# Designing an antibody Fv against a Mucilaginibacter DUF4890 domain-containing protein

Target sequence: MKKVLMMIAFIAGLGLFARAQEKAKATPALRAAKQTKVLAKQLNLTNSQITQVNAVLLEQGKGLDSLKALKGTNDKKEQHYAHKLIRDNAQSKLEAILTPDQKTKYTAFVDAQRERKMARKKIEPAPAPKN

Starting Fv, numbered sequentially along each chain: VH: EVQLVESGGGLVKPGGSLRLSCAASGFIINILWMNWVRQAPGKGLEWVGRIGSSLSNSPTDYAAPVKGRFTISRDDSKNTLYLQMNSLKSEDTAVYYCTTGPFGKGRFAFSRYWGQGTLVTVSS VL: QSVLTQPPSVSGAPGQRVTISCTGSSSNIGPGFKVYWYQQLPGTAPKLIIYGNDKLPSGVPDRFSASKSGPSASLAITGLQAEDEADYYCQSQDGSSNNYLVFGTGTKVTVL

This is the structural model for those sequences.
Amino acid sequence: MKKVLMMIAFIAGLGLFARAQEKAKATPALRAAKQTKVLAKQLNLTNSQITQVNAVLLEQGKGLDSLKALKGTNDKKEQHYAHKLIRDNAQSKLEAILTPDQKTKYTAFVDAQRERKMARKKIEPAPAPKN
Amino acid sequence: EVQLVESGGGLVKPGGSLRLSCAASGFIINILWMNWVRQAPGKGLEWVGRIGSSLSNSPTDYAAPVKGRFTISRDDSKNTLYLQMNSLKSEDTAVYYCTTGPFGKGRFAFSRYWGQGTLVTVSS
Amino acid sequence: QSVLTQPPSVSGAPGQRVTISCTGSSSNIGPGFKVYWYQQLPGTAPKLIIYGNDKLPSGVPDRFSASKSGPSASLAITGLQAEDEADYYCQSQDGSSNNYLVFGTGTKVTVL
């Protein structure tokens, strides 16, 4: 039900989300470069695709940082909407760059990362709460 | 730091044209609706128009007095908002402000951050 | 054309409370529309001080407050200080035109 598979939510969080103890915030350029390197390996991106994917991830990172810098009106509904808009735009642009086979690999990669994250946290998969 | 800096104001004769710029720093404008608001000397605030976020394909809306004469555009690569003003009239004399609006689809219409303004004087 | 009506001026002594009314119609301050308030100090750009009818942005003192009822909104300043001397504008959306910003006529606050 809320198992909507939001693959885009994990693209920005590959190596960087696993580093929860990083205190100093990396620049959008550094975050995009690291994320692009991971995707390039996982999806066998061409050099042209690497350039395009890096541009998309850089734009996404700058958008998320801008949302943070524009805080001060603490409207959670507007914040959630803005996060979704930024992530959906990045997802759409990535899908335009990737081949069908690469999209399949991308989806599988995101699903695998989600399952690893769930397995590592104390948030147990809900006990088979079958009714 | 969030900043907006307008430029391009000056003295122009009636019927002339002028292009204003609004350079943004500390954030990228592509996620926001952006507004132009003006204030004639000694008068109140008047909304001029807005442009939607680039993520919404940048739709534009204009106040009736300027519709057809003014054009709002954005250049996200330069993080800059523009106001092209044509067929200027004396009643267009004002300080022009660029402002940030809401995120996304523009469901809420307001002006969060303001530049310091640029003066446009339309006079013979 | 839609107009939000404000008193031209209000005044108060330091420490007092002043209020500023903003009156519109069901097409701009009625249910479903949000009211915003801006402070403009002399010689400066306007600054957002109230959003979403009654909420304060970060850095705005809590002696500012606002409310909305029917086709009317109100801004209150308690503990009035010299630095509050400014012009104040309400703003809503024009429901008859959709997506247009409509500003109030403005109120000058004088601190005696």

All structures and binding effects here are computed predictions, not measurements.

## K to Y at position H:105, Y to S at position L:51

Heavy-chain H:K105 has no stable contact. Light-chain L:Y51 rests against target T73 and hydrogen-bonds to the N74 backbone (target residues carry no prefix). Does this mutant's predicted binding go up, down, or stay flat?

Result: Down, sharply. The complex cannot be modelled reliably. Losing the ring against T73 may matter, but either substitution could be responsible.

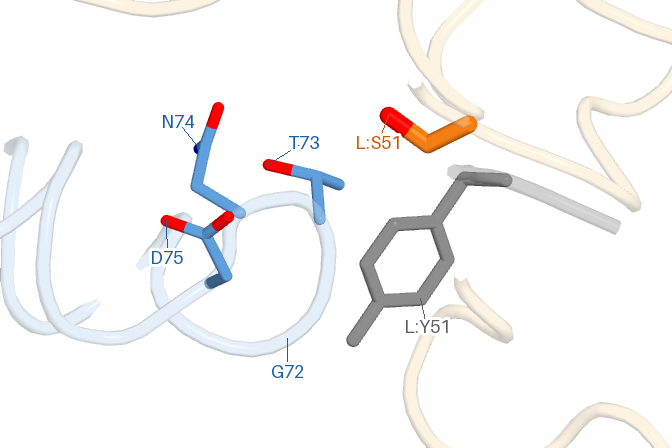
Y to S at position L:51, with the old side chain gray, the new one orange, and target G72, T73, N74 and D75 blue. Each close-up shows one of several predicted models, with close polar atoms joined by dashes; the description keeps to bonds found in a majority of the models.

## F to I at position H:103, Y to W at position L:51

H:F103, in CDR-H3, touches L67, L70, E78 and A82, while L:Y51 meets T73 and N74. What affinity change is expected?

Result: A decrease. H:I103 gains N74 and Q79, and L:W51 adds G72, but H:I103, H:V2 and H:F27 all lose L70. Uncovering that leucine may outweigh the gains.

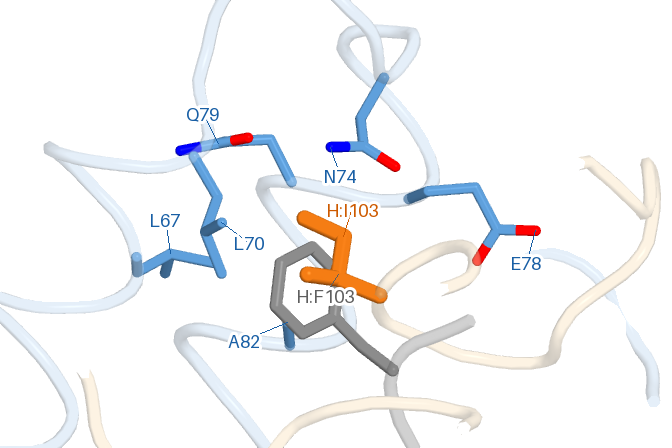
F to I at position H:103, with target L67, L70, E78 and A82.

## F to N at position H:27, S to I at position H:53

H:F27, in CDR-H1, lies against S66 and L70, and H:S53, in CDR-H2, grazes L85. Would you expect this mutant to keep, gain or lose binding?

Result: It is predicted to lose binding. The antibody shifts, H:N27 meets K62 and S66 but misses L70, and H:I53 finds no lasting partner. A small polar amide probably replaces the hydrophobic ring poorly.

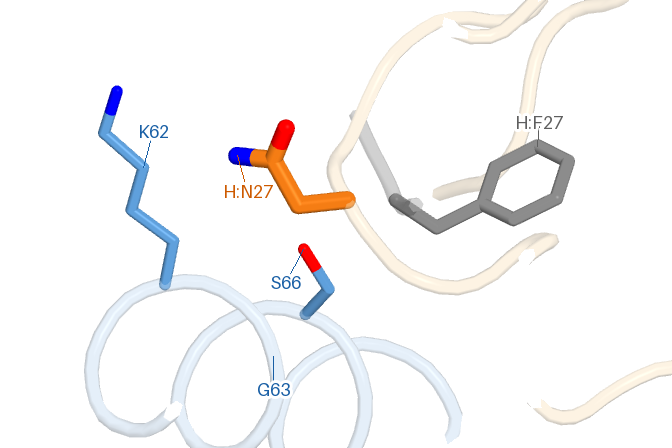
F to N at position H:27, with the old binder overlaid on the new pose beside target K62, G63 and S66.

## F to Y at position H:27, F to E at position H:110

H:F27 covers S66 and L70, while H:F110, in CDR-H3, brushes E78. Is this mutant predicted to bind more strongly than the parent sequence, the best design so far?

Result: No, far weaker, with no dependable binding geometry. H:E110 might repel E78, or the added hydroxyl on H:Y27 might fit badly.

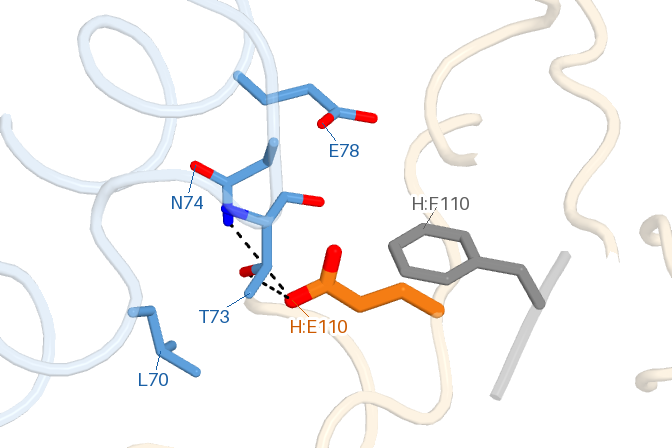
F to E at position H:110, with target L70, T73, N74 and E78.

## R to I at position H:112, P to K at position L:57

H:R112 hydrogen-bonds to the L70 and K71 backbones and touches G72 and T73. L:P57, in CDR-L2, skims G72. Should this count as a gain-of-binding mutant?

Result: No, it loses predicted binding. H:I112 keeps only T73, L:K57 has no stable partner, and the light chain's hydrogen bonds to G72 and N74 disappear. Isoleucine's side chain cannot donate hydrogen bonds, which may loosen the hold on this target loop.

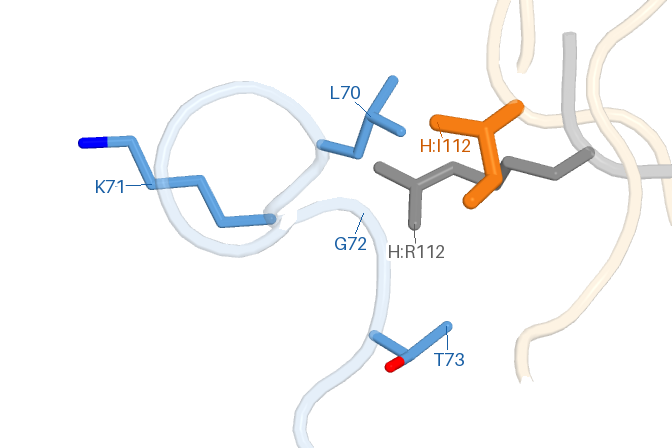
R to I at position H:112, with target L70, K71, G72 and T73.

## S to I at position H:53, F to Y at position H:110

H:S53 and H:F110 only just reach L85 and E78, respectively. Does this mutant retain, exceed or fall short of the parent sequence's predicted binding?

Result: It roughly retains it and is not adopted. H:I53 settles against L85, and H:Y110 hydrogen-bonds to E78. Losses elsewhere may offset this, as H:L32 leaves L70 and H:L55 leaves L85.

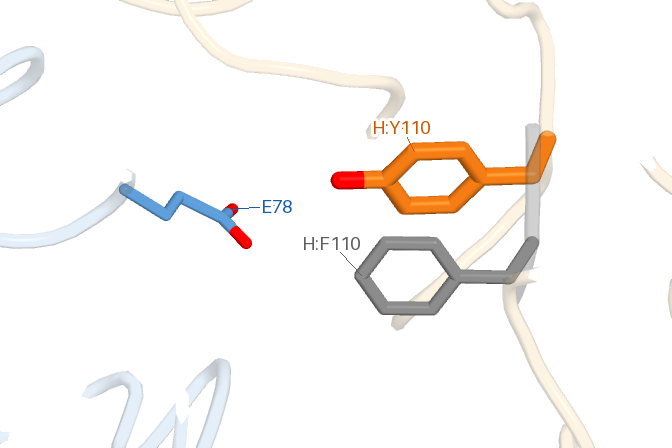
F to Y at position H:110, with target E78.

## S to K at position H:53, L to F at position L:56

H:S53 lightly touches L85, and L:L56 has no regular partner. Is predicted binding up, down, or flat?

Result: Down. H:K53 leans on L85 and L:F56 stays unengaged, while the hydrogen bonds from H:R112 to K71 and L:S58 to G72 vanish. The cost may lie in indirectly disturbing those loop contacts.

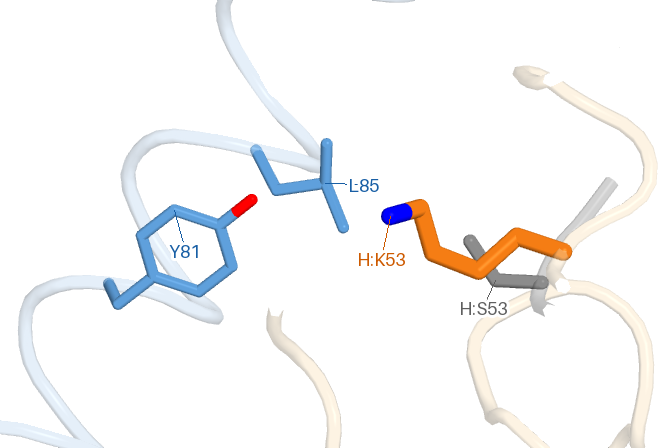
S to K at position H:53, with target Y81 and L85.

## I to V at position H:28, G to N at position H:104

H:I28 touches K62 and G63, and its backbone hydrogen-bonds to S66. H:G104 grazes Y81 and L85. What is the expected change in affinity?

Result: An increase, and both substitutions enter the parent sequence. H:V28 gives up only G63, H:N104 rests against Y81, and H:F108 reaches D75 and E78. These CDR-H3 gains plausibly outweigh the loss of light-chain hydrogen bonds to G72 and N74, though neither substitution is tested alone.

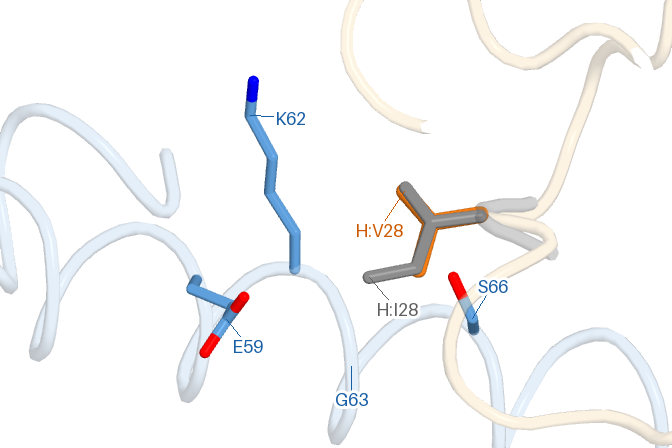
I to V at position H:28, with target E59, K62, G63 and S66.

## F to H at position H:27, Y to L at position L:51

H:F27 contacts S66 and L70, and L:Y51 now touches only T73. Is this mutant expected to keep, gain or lose binding?

Result: A large loss is expected. No trustworthy complex emerges, so the new contacts are unknown. Both positions may depend on the shape of their original rings.

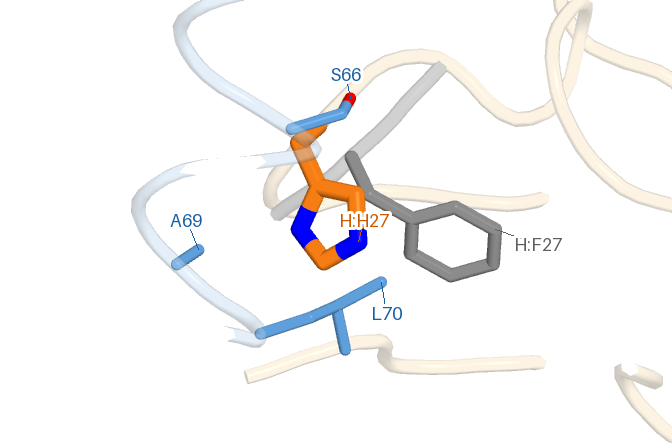
F to H at position H:27, with target S66, A69 and L70.

## L to Y at position H:55, F to Y at position H:103

H:L55 lies along L85, I86 and N89, and H:F103 sits among L67, L70, E78 and A82. Is this mutant a stronger predicted binder than the parent sequence?

Result: Yes, stronger, and both substitutions carry forward. H:Y55 keeps the same partners. H:Y103 adds Y81 and trades its backbone hydrogen bond to E78 for a side-chain bond to N74. Tyrosine may suit both sites by combining a broad packing surface with a polar tip.

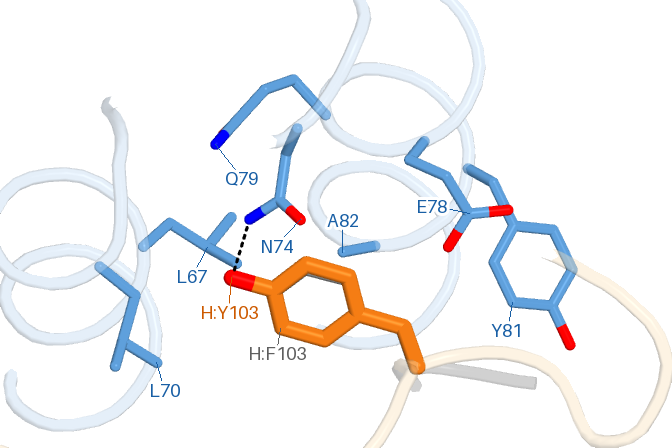
F to Y at position H:103, with target L67, L70, N74, E78, Y81 and A82.

## Y to W at position H:103, Y to W at position L:51

H:Y103 touches L67, L70, E78, Y81 and A82 and hydrogen-bonds to N74. L:Y51 meets T73. Should we expect a gain of binding?

Result: No, a loss is predicted. H:W103 loses Y81 and N74, although L:W51 adds D75. Tryptophan's bulk may not make up for tyrosine's shape and hydroxyl.

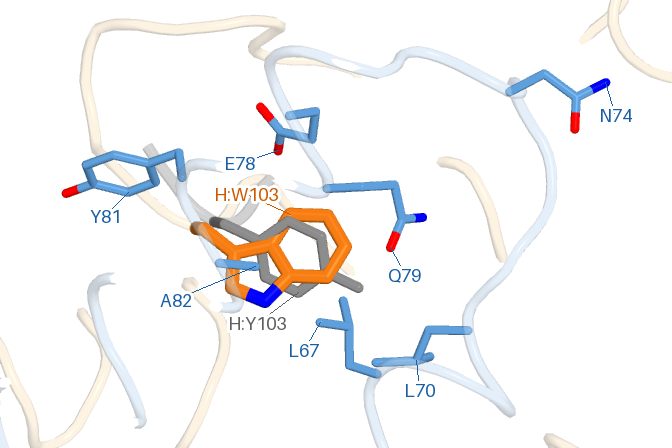
Y to W at position H:103, with target L67, L70, N74 and Y81.

## Y to M at position H:103, R to Y at position H:107

H:Y103 bridges the helices bearing L70 and A82, while H:R107 has no persistent contact. Does modelled binding match, exceed or fall short of the parent sequence's?

Result: It falls short. H:M103 touches A82 and I86 and bonds to E78 through its backbone, but loses L67, L70, N74 and Y81. The new contacts of H:Y107 with K77 and E78 apparently cannot replace that bridge.

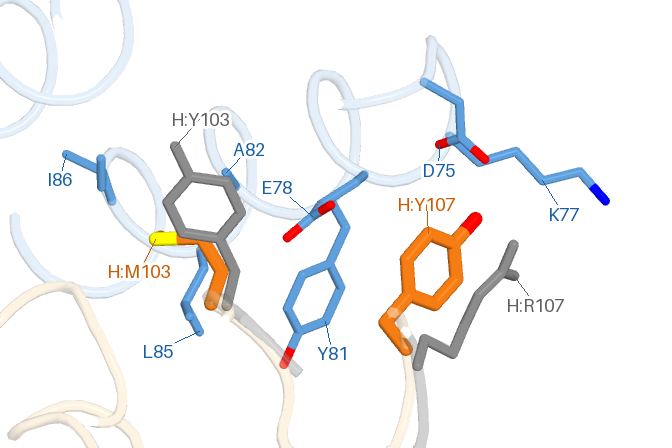
Y to M at position H:103 and R to Y at position H:107, with target K77, E78, A82 and I86.

## Y to E at position H:103, F to L at position H:110

H:Y103 lies between the target's leucines, L67 and L70, and E78. H:F110 now brushes T73. Up, down, or flat: where does predicted binding go?

Result: Down. Neither new residue holds a contact. Glutamate is probably ill suited to a hydrophobic patch bordered by another acid.

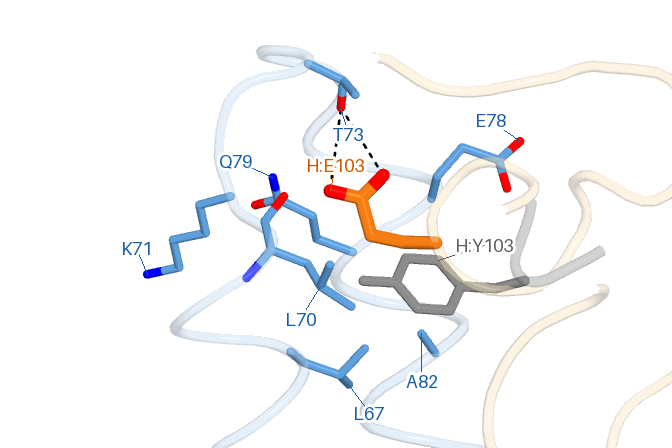
Y to E at position H:103, with target L67, L70, E78 and A82.

## L to I at position H:32, S to L at position H:56

H:L32, in CDR-H1, presses against L70, and H:S56, in CDR-H2, has no stable partner. What affinity change would you expect?

Result: A predicted increase, and both substitutions are kept. H:I32 merely grazes L70, as H:L56 does Y81 and L85, and H:R112 loses T73. The benefit may be indirect, since H:I31 gains L67 and H:Y55 now touches and hydrogen-bonds to E59.

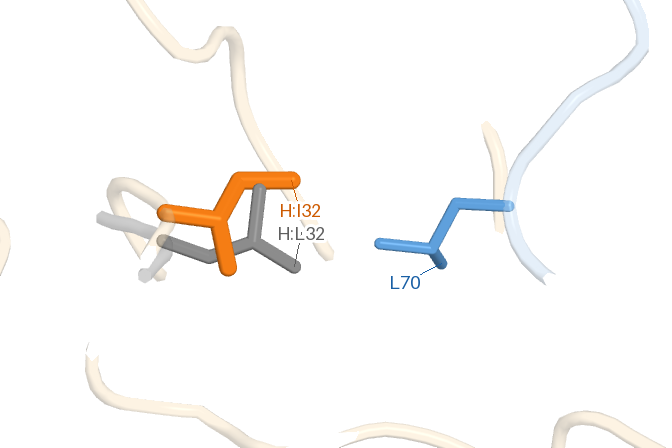
L to I at position H:32, with target L70.

## K to R at position H:105, Q to G at position L:93

Neither H:K105, in CDR-H3, nor L:Q93, in CDR-L3, consistently touches the target. Is this mutant likely to keep, gain or lose binding?

Result: It is predicted to keep about the same binding, and the parent sequence stays. Both new residues also remain unengaged, which probably explains why little changes.

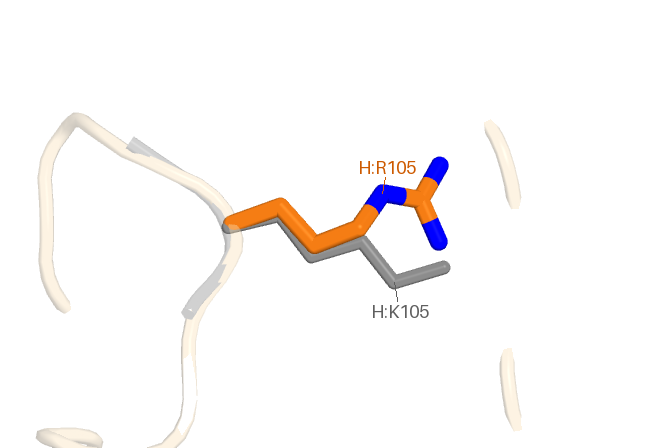
K to R at position H:105, with no target residue close enough to draw.

## The final design and what the target wants

The best design combines H:V28, H:I32, H:Y55, H:L56, H:Y103 and H:N104. It is predicted to bind far better than the starting Fv, with a confidently modelled interface.

Final sequence: VH: EVQLVESGGGLVKPGGSLRLSCAASGFVINIIWMNWVRQAPGKGLEWVGRIGSSYLNSPTDYAAPVKGRFTISRDDSKNTLYLQMNSLKSEDTAVYYCTTGPYNKGRFAFSRYWGQGTLVTVSS VL: QSVLTQPPSVSGAPGQRVTISCTGSSSNIGPGFKVYWYQQLPGTAPKLIIYGNDKLPSGVPDRFSASKSGPSASLAITGLQAEDEADYYCQSQDGSSNNYLVFGTGTKVTVL

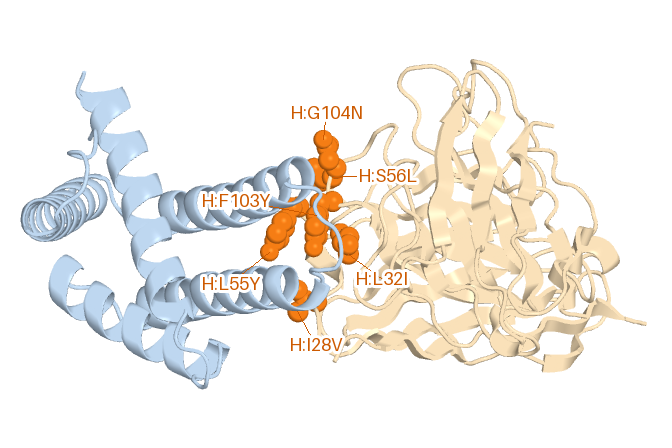
The final complex, with the target pale blue, the binder pale orange and the substituted side chains as orange spheres.

The predictions favor hydrophobic cover over target L67 and L70, shared among H:V2, H:F27, H:I31, H:Y103 and H:Y113. Tyrosine fares best at H:103, where it spans both helices, although its final hydrogen bond runs from its backbone to E78 rather than to N74. Side chains that combine packing with hydrogen bonding are favored nearby: H:Y55 joins E59 to L85, I86 and N89, while H:N104 meets Y81 and bonds to E78 through its backbone. Compact H:V28 suits K62 and S66, and the rings of H:F110 and L:Y51 cover T73.

The predictions argue against replacing H:F27, L:Y51 or H:R112, placing acids near E78, or using isoleucine, methionine or tryptophan at H:103. Because every mutant pairs two substitutions, these preferences for individual positions remain inferences.